# Mutating a minibinder against bacterial uridine kinase

The surface of bacterial uridine kinase covered by this binder had two characters. On one side, a proline, a cysteine, an isoleucine and a methionine formed a largely nonpolar patch. Beside it ran a helix rich in glutamate, lysine and arginine.

The target sequence: MERIIEKARALLASKGSAVIALDGRAAAGKTTLAAALAERLNAEVIHMDDFFLPPELRTAERLSLPGGNVHYERFSAEVADGILSGKPFEYSVFDCSIMGVSGKKRVTPDGVTIVEGAYALHPQIPDIYDIKVFVTAPLETRLERILRRNGSEKLEAFRRRWIPLEEAYFSAFGIENKCDIVIEQLRGL

The starting minibinder, 90 residues long: MEGLSRREQAEVILGMMAAFDPTYDPESPLVRLGQAWINRRGFKAVYATFQAMSEEEQEELAAFKERLARGEPLSDEEVERAVRIWEAHE

Predicted complex (target, then binder):
Amino acid sequence: MERIIEKARALLASKGSAVIALDGRAAAGKTTLAAALAERLNAEVIHMDDFFLPPELRTAERLSLPGGNVHYERFSAEVADGILSGKPFEYSVFDCSIMGVSGKKRVTPDGVTIVEGAYALHPQIPDIYDIKVFVTAPLETRLERILRRNGSEKLEAFRRRWIPLEEAYFSAFGIENKCDIVIEQLRGL
Amino acid sequence: MEGLSRREQAEVILGMMAAFDPTYDPESPLVRLGQAWINRRGFKAVYATFQAMSEEEQEELAAFKERLARGEPLSDEEVERAVRIWEAHE
């Protein structure tokens, strides 16, 4: 979106860096938008999907909290602090498929950094963001995309678990209302 | 897994692994099987066994898990491999 690029370039000119949050609904096009913005802005991209809560922390109490399925403590310690430092940093990737850390990713936050994923604007994460974007699309469109990309079993996990959890998070914290820009994507960029 | 065939044991092992993976449908037969056995054996014990595995062993089991979840059968050799990985760490 040109409006996001315009804002980011103004921040680059005025203070030398910009941090963009792309929060919003599953399969609404956040990942595609992040890739397109990263190409246009030469930006680093950090994915919230790397921060699933590990099983040893999945208590009934934690999982009842809006966004409690995300390891926002680790995101804050490994990513938010790193972004605020302005120096290169690494963060660990948690991979649910193997129930553990699958590796590390490196980020150099000296220009534009994009944090992409639902829960990026969780209140427990320090407010590191210059530009806050909410990405959405109609439910039927998002379900069709999930089916095509992930198959029917994963679609049921989204339908029964992930979509309701996201809606609870958006409602509990007024996430859309916190965003500077709202984008509804009916098609890819 | 007293009284189970090796194939049944592999299905239980992979079902337990799937039950820890929140990207799976919690109502699927594989996840339901895994959850029942986690409840019997204890969450901490099952999780510790999976955590003791090497990254390569975990990746191997994860691939078998994905195939079973799609309804694709494992060969006898793959079944034996899954059970041997589990037995090495239980």

The binder met the nonpolar patch (target P55, C96, I98 and M99) mostly with its first, third and fourth helices. The loop after its first helix lay along the charged helix, from target E153 to W162. In each round, a script mutated the best design so far, called the reference. All structures and binding changes were computed, not measured at the bench.

1. D25→S was predicted to bind more weakly than the starting design, which remained the reference. In the binder's loop, D25 had rested against target E156 and formed a salt bridge with target R160. Serine is shorter and uncharged, so losing that pairing was a plausible cause, although the mutant could not be placed reliably on the target.

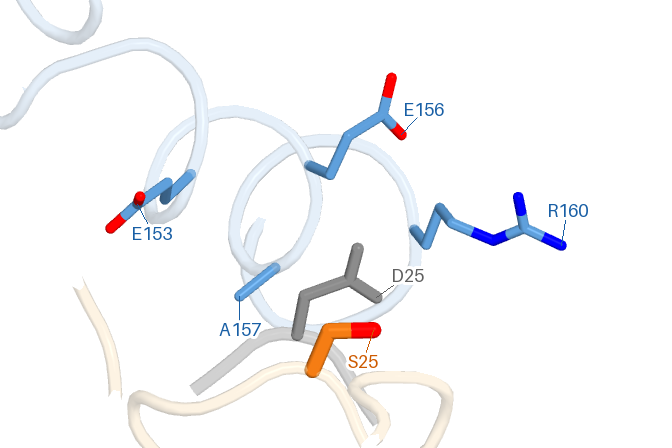
Binder D25→S, with the old side chain in gray, the new one in orange, and target E153, E156, A157 and R160 in blue. Only one of the repeated predictions is pictured each time, with dashes for its possible hydrogen bonds; a bond that most other predictions lack is treated as absent in the text.

2. The pair M17→H/F50→L also bound more weakly in the prediction and was dropped. Binder M17, in the first helix, had grazed target S97, I98 and M99, while F50, in the third, had leaned on target M99. No dependable arrangement emerged for the mutant. A more polar histidine or a smaller leucine could each have suited this greasy patch less well, but their effects were not separated.

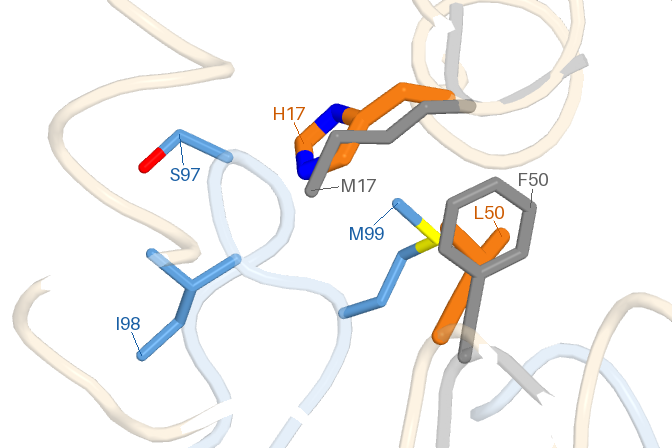
Binder M17→H/F50→L beside target S97, I98 and M99.

3. With S28→G, predicted binding was essentially unchanged, and the reference stayed. This loop serine had only brushed target E153, and glycine made no lasting contact. Elsewhere, binder M17 settled against target M99. The serine side chain apparently contributed little.

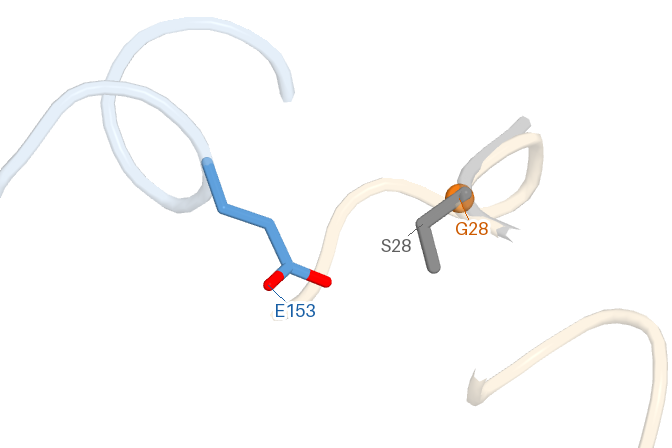
Binder S28→G near target E153.

4. Y24→H was predicted to bind more tightly and became the reference. The loop tyrosine had simply lain against target E153, whereas histidine hydrogen-bonded to both E153 and K154. Its ring nitrogens can donate and accept hydrogen bonds, which probably suited a spot where an acid and a base sat side by side. Binder D25 also gained a backbone hydrogen bond to target E153, and binder P22 came against target R161, while binder K65 lost its hydrogen bond to the backbone of target S97.

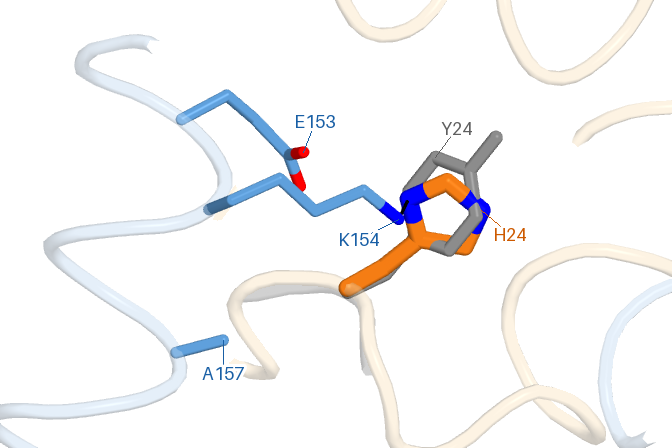
Binder Y24→H with target E153, K154 and A157.

5. The model had P22→D binding more weakly, so proline was kept. This loop residue had nestled against target C96, R161 and W162, with backbone hydrogen bonds to R161 and W162. Aspartate preserved those bonds and added salt bridges to target R58 and R161, but no longer touched C96. The new charge pairs may not have repaid the loss of proline's rigidity and nonpolar surface, or the cost of stripping water from a carboxylate.

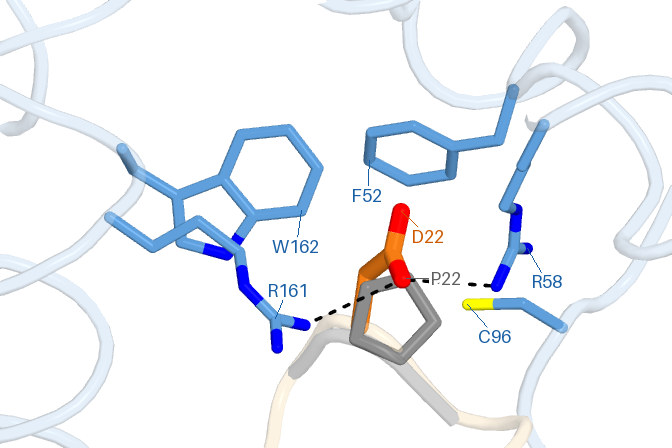
Binder P22→D among target F52, R58, C96, R161 and W162.

6. E27→G made no real difference to predicted binding and was not carried forward. The loop glutamate had lain against target R160, and glycine gave up that contact. Despite their opposite charges, the residues had not formed a salt bridge, which may explain why the side chain was dispensable.

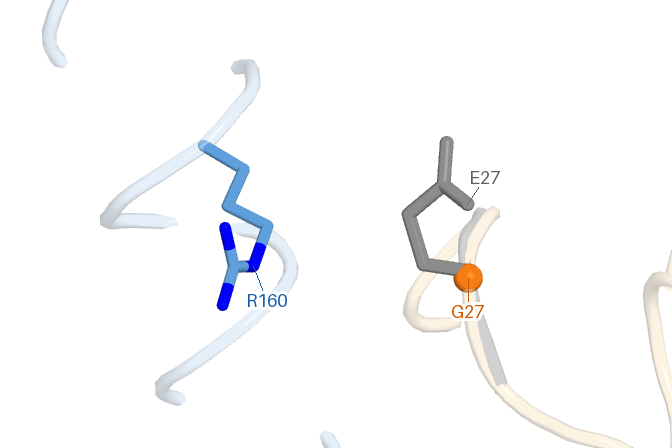
Binder E27→G next to target R160.

7. The Q58→R mutant was predicted to bind far more tightly, and it took over as the reference. In the binder's fourth helix, glutamine had rested on target I98. Arginine kept that contact and added a hydrogen bond to the I98 backbone, while binder K65 gained a hydrogen bond to target S97. Arginine seemed to fit because its long hydrocarbon stem could lie along the isoleucine while its polar tip reached the main chain.

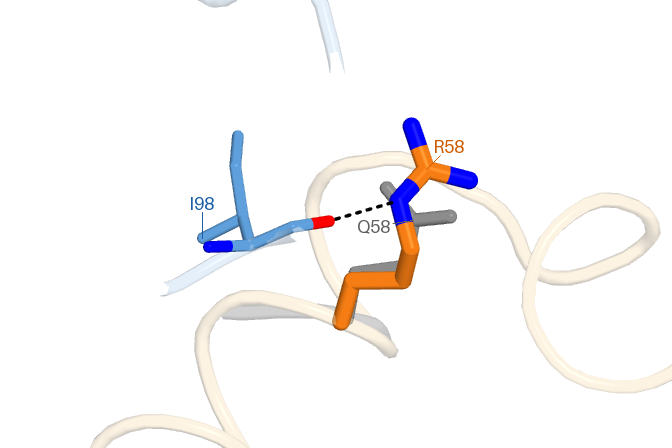
Binder Q58→R beside target I98.

8. A62→L was predicted to bind far more weakly and was discarded. Binder A62, one turn further along the fourth helix, had made only glancing contact with target S97 and I98. With leucine there, the model found no convincing placement for the binder. The light contact may have marked a tight space, where a larger side chain would push the helix away.

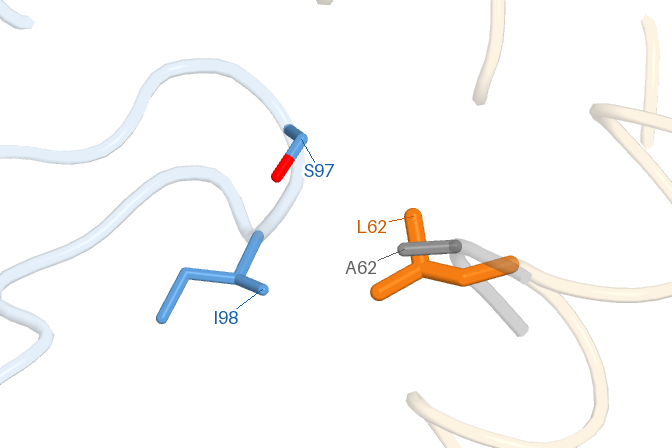
Binder A62→L with target S97 and I98.

9. Together, F43→V/Y47→F gave a design expected to bind more weakly, leaving the reference in place. Both positions lay in the binder's third helix. Valine lost the contact that F43 had made with target P55. Phenylalanine at binder position 47 still touched target P55, E56 and M99, but lacked the hydroxyl for tyrosine's hydrogen bond to E56. Binder P22, K65 and A69 also lost contacts with target R58, S97 and E153, respectively. Either mutation, or both, could have been responsible.

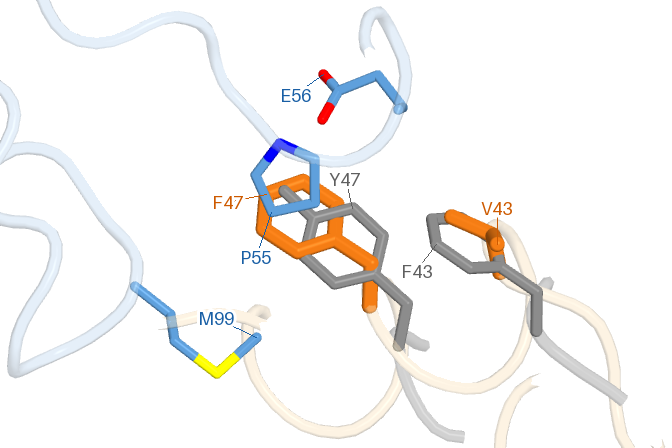
Binder F43→V/Y47→F near target P55, E56 and M99.

10. After F20→Q/R67→K, predicted binding was about the same, and neither mutation was kept. In the binder's first helix, glutamine retained F20's backbone hydrogen bond to target R58 and its contact with target M99, but not with P55. Binder position 67, in the fourth helix, had no stable contact with either side chain, and binder K65 lost its hydrogen bond to target S97. The aromatic ring at position 20 appeared optional, perhaps because the backbone bond did not need it.

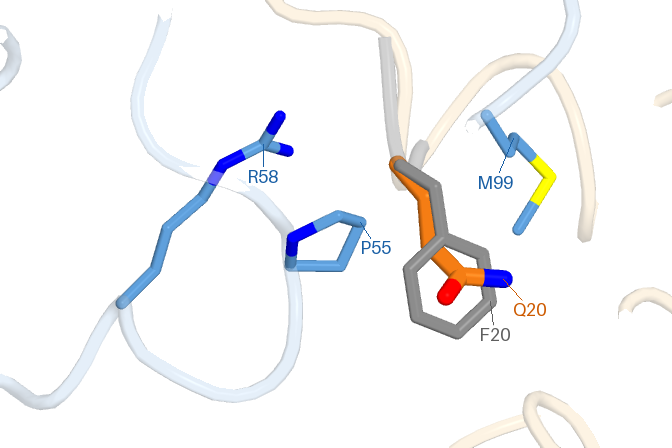
Binder F20→Q with target P55, R58 and M99.

11. M17→K/E27→K bound far more weakly in the model and was set aside. In the reference, binder M17 had sat against target I98 and M99, and binder E27 against target R160. The mutant's placement was too uncertain to read new contacts from it. One lysine would have brought charge to a nonpolar patch, and the other a positive charge next to an arginine. Both were plausible liabilities, even though removing the E27 side chain had been tolerated.

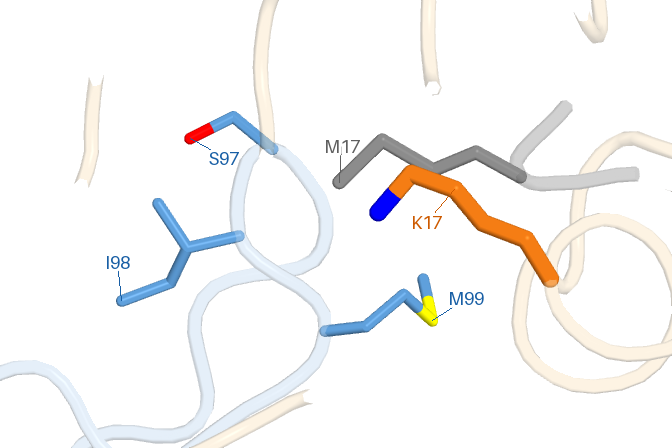
Binder M17→K beside target S97, I98 and M99.

12. Predicted binding held steady with E66→Q, and the reference was retained. In the fourth helix, E66 had formed a salt bridge with target K154, whereas glutamine only skimmed K154 and S97. Binder H24 lost its packing against target E153 and its hydrogen bond to K154, and binder K65 lost its bond to target S97. Binder T23 gained a backbone hydrogen bond to target K154, but the contacts did not clearly explain why the losses cost so little.

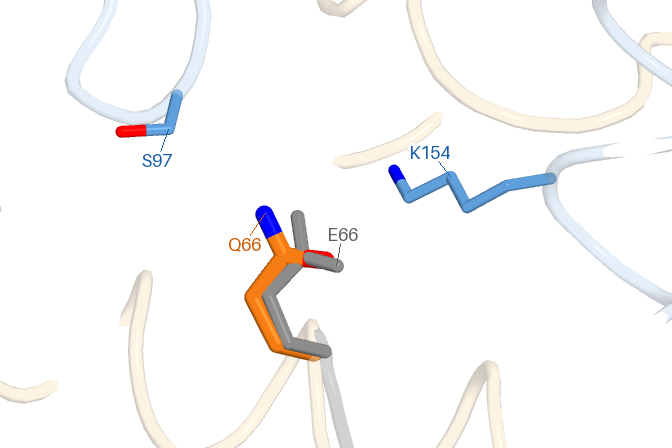
Binder E66→Q near target S97 and K154.

13. With D21→M, the design was predicted to bind far more weakly, so aspartate stayed. Binder D21 had touched target C96 at the start of the loop, and the methionine version yielded no trustworthy complex. That modest contact hardly explained so large an effect. Aspartate often stabilizes turns by bonding to nearby backbone, so methionine may have disturbed the loop, or simply been too bulky.

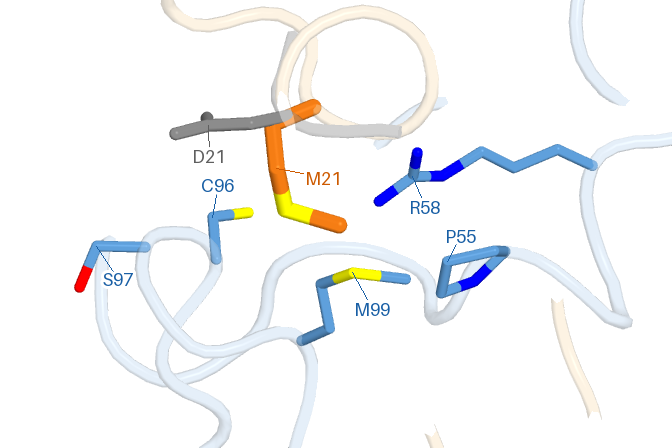
Binder D21→M among target P55, R58, C96, S97 and M99.

14. P26→R left computed binding roughly where it was and was not adopted. The loop proline had lain against target R160 and R161. Arginine still touched R161, at the price of bringing like charges close. Binder P22 lost its contacts with target R161 and binder A69 left target E153, while binder D25 gained contact with target A157. The contacts alone did not account for the neutral result.

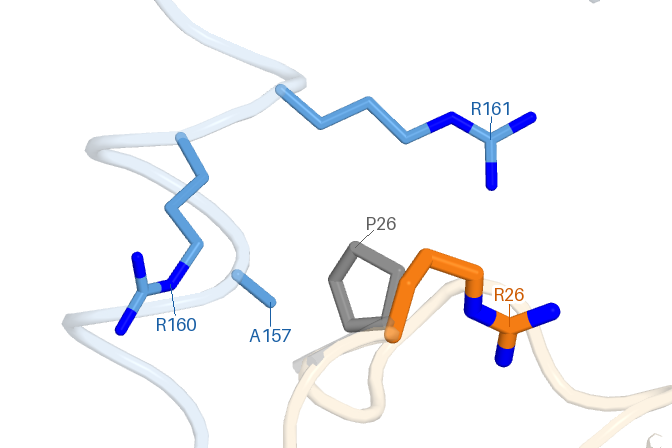
Binder P26→R with target A157, R160 and R161.

15. E55→I/E59→R was predicted to bind more tightly and became the reference. Both glutamates, in the binder's fourth helix, had been marginal: E55 had grazed target I98, V101 and S102, and E59 only I98. Isoleucine now sat against target I98 and S102, and arginine hydrogen-bonded to the S102 backbone, although binder K65 lost its bond to target S97. Added nonpolar contact and the new backbone bond could both have helped, but neither mutation was tried alone.

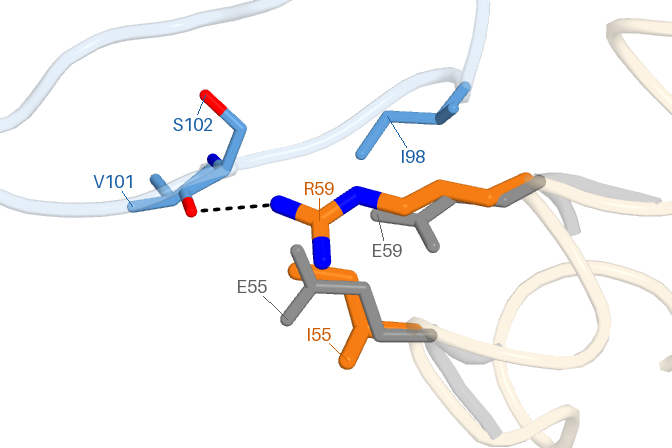
Binder E55→I/E59→R beside target I98, V101 and S102.

The best design carried Y24→H/E55→I/Q58→R/E59→R. It was predicted to bind far more tightly than the start, with a confidently modelled interface.

Its sequence: MEGLSRREQAEVILGMMAAFDPTHDPESPLVRLGQAWINRRGFKAVYATFQAMSIEERRELAAFKERLARGEPLSDEEVERAVRIWEAHE

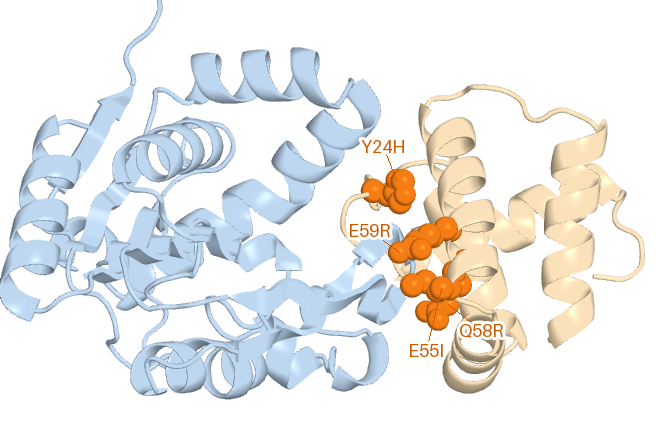
The whole final complex, with the target in pale blue, the binder in pale orange, and side chains that differ from the start as orange spheres.

Around target I98 and S102, the predictions favored a fourth helix that combined hydrocarbon contact with hydrogen bonds to the target's backbone. Arginine at binder position 58 was the clearest case, with I55 and R59 favored as a pair. Binder M17, F43, Y47 and F50 covered target P55 and M99, and the Y47 hydroxyl reached target E56. Large, mostly nonpolar side chains looked preferable there, though they were only mutated in pairs.

Along the charged helix, the predictions favored a binder loop with aspartate at 21, proline at 22, a hydrogen-bonding histidine at 24 and an acid at 25 facing target R160. Binder positions 20, 26, 28, 66 and 67 tolerated the mutations tried, and 27 tolerated glycine. The predictions argued against added bulk at binder positions 21 and 62, against trading P22 for salt bridges and, less certainly, against placing polar or charged residues at binder position 17 or a positive charge at 27.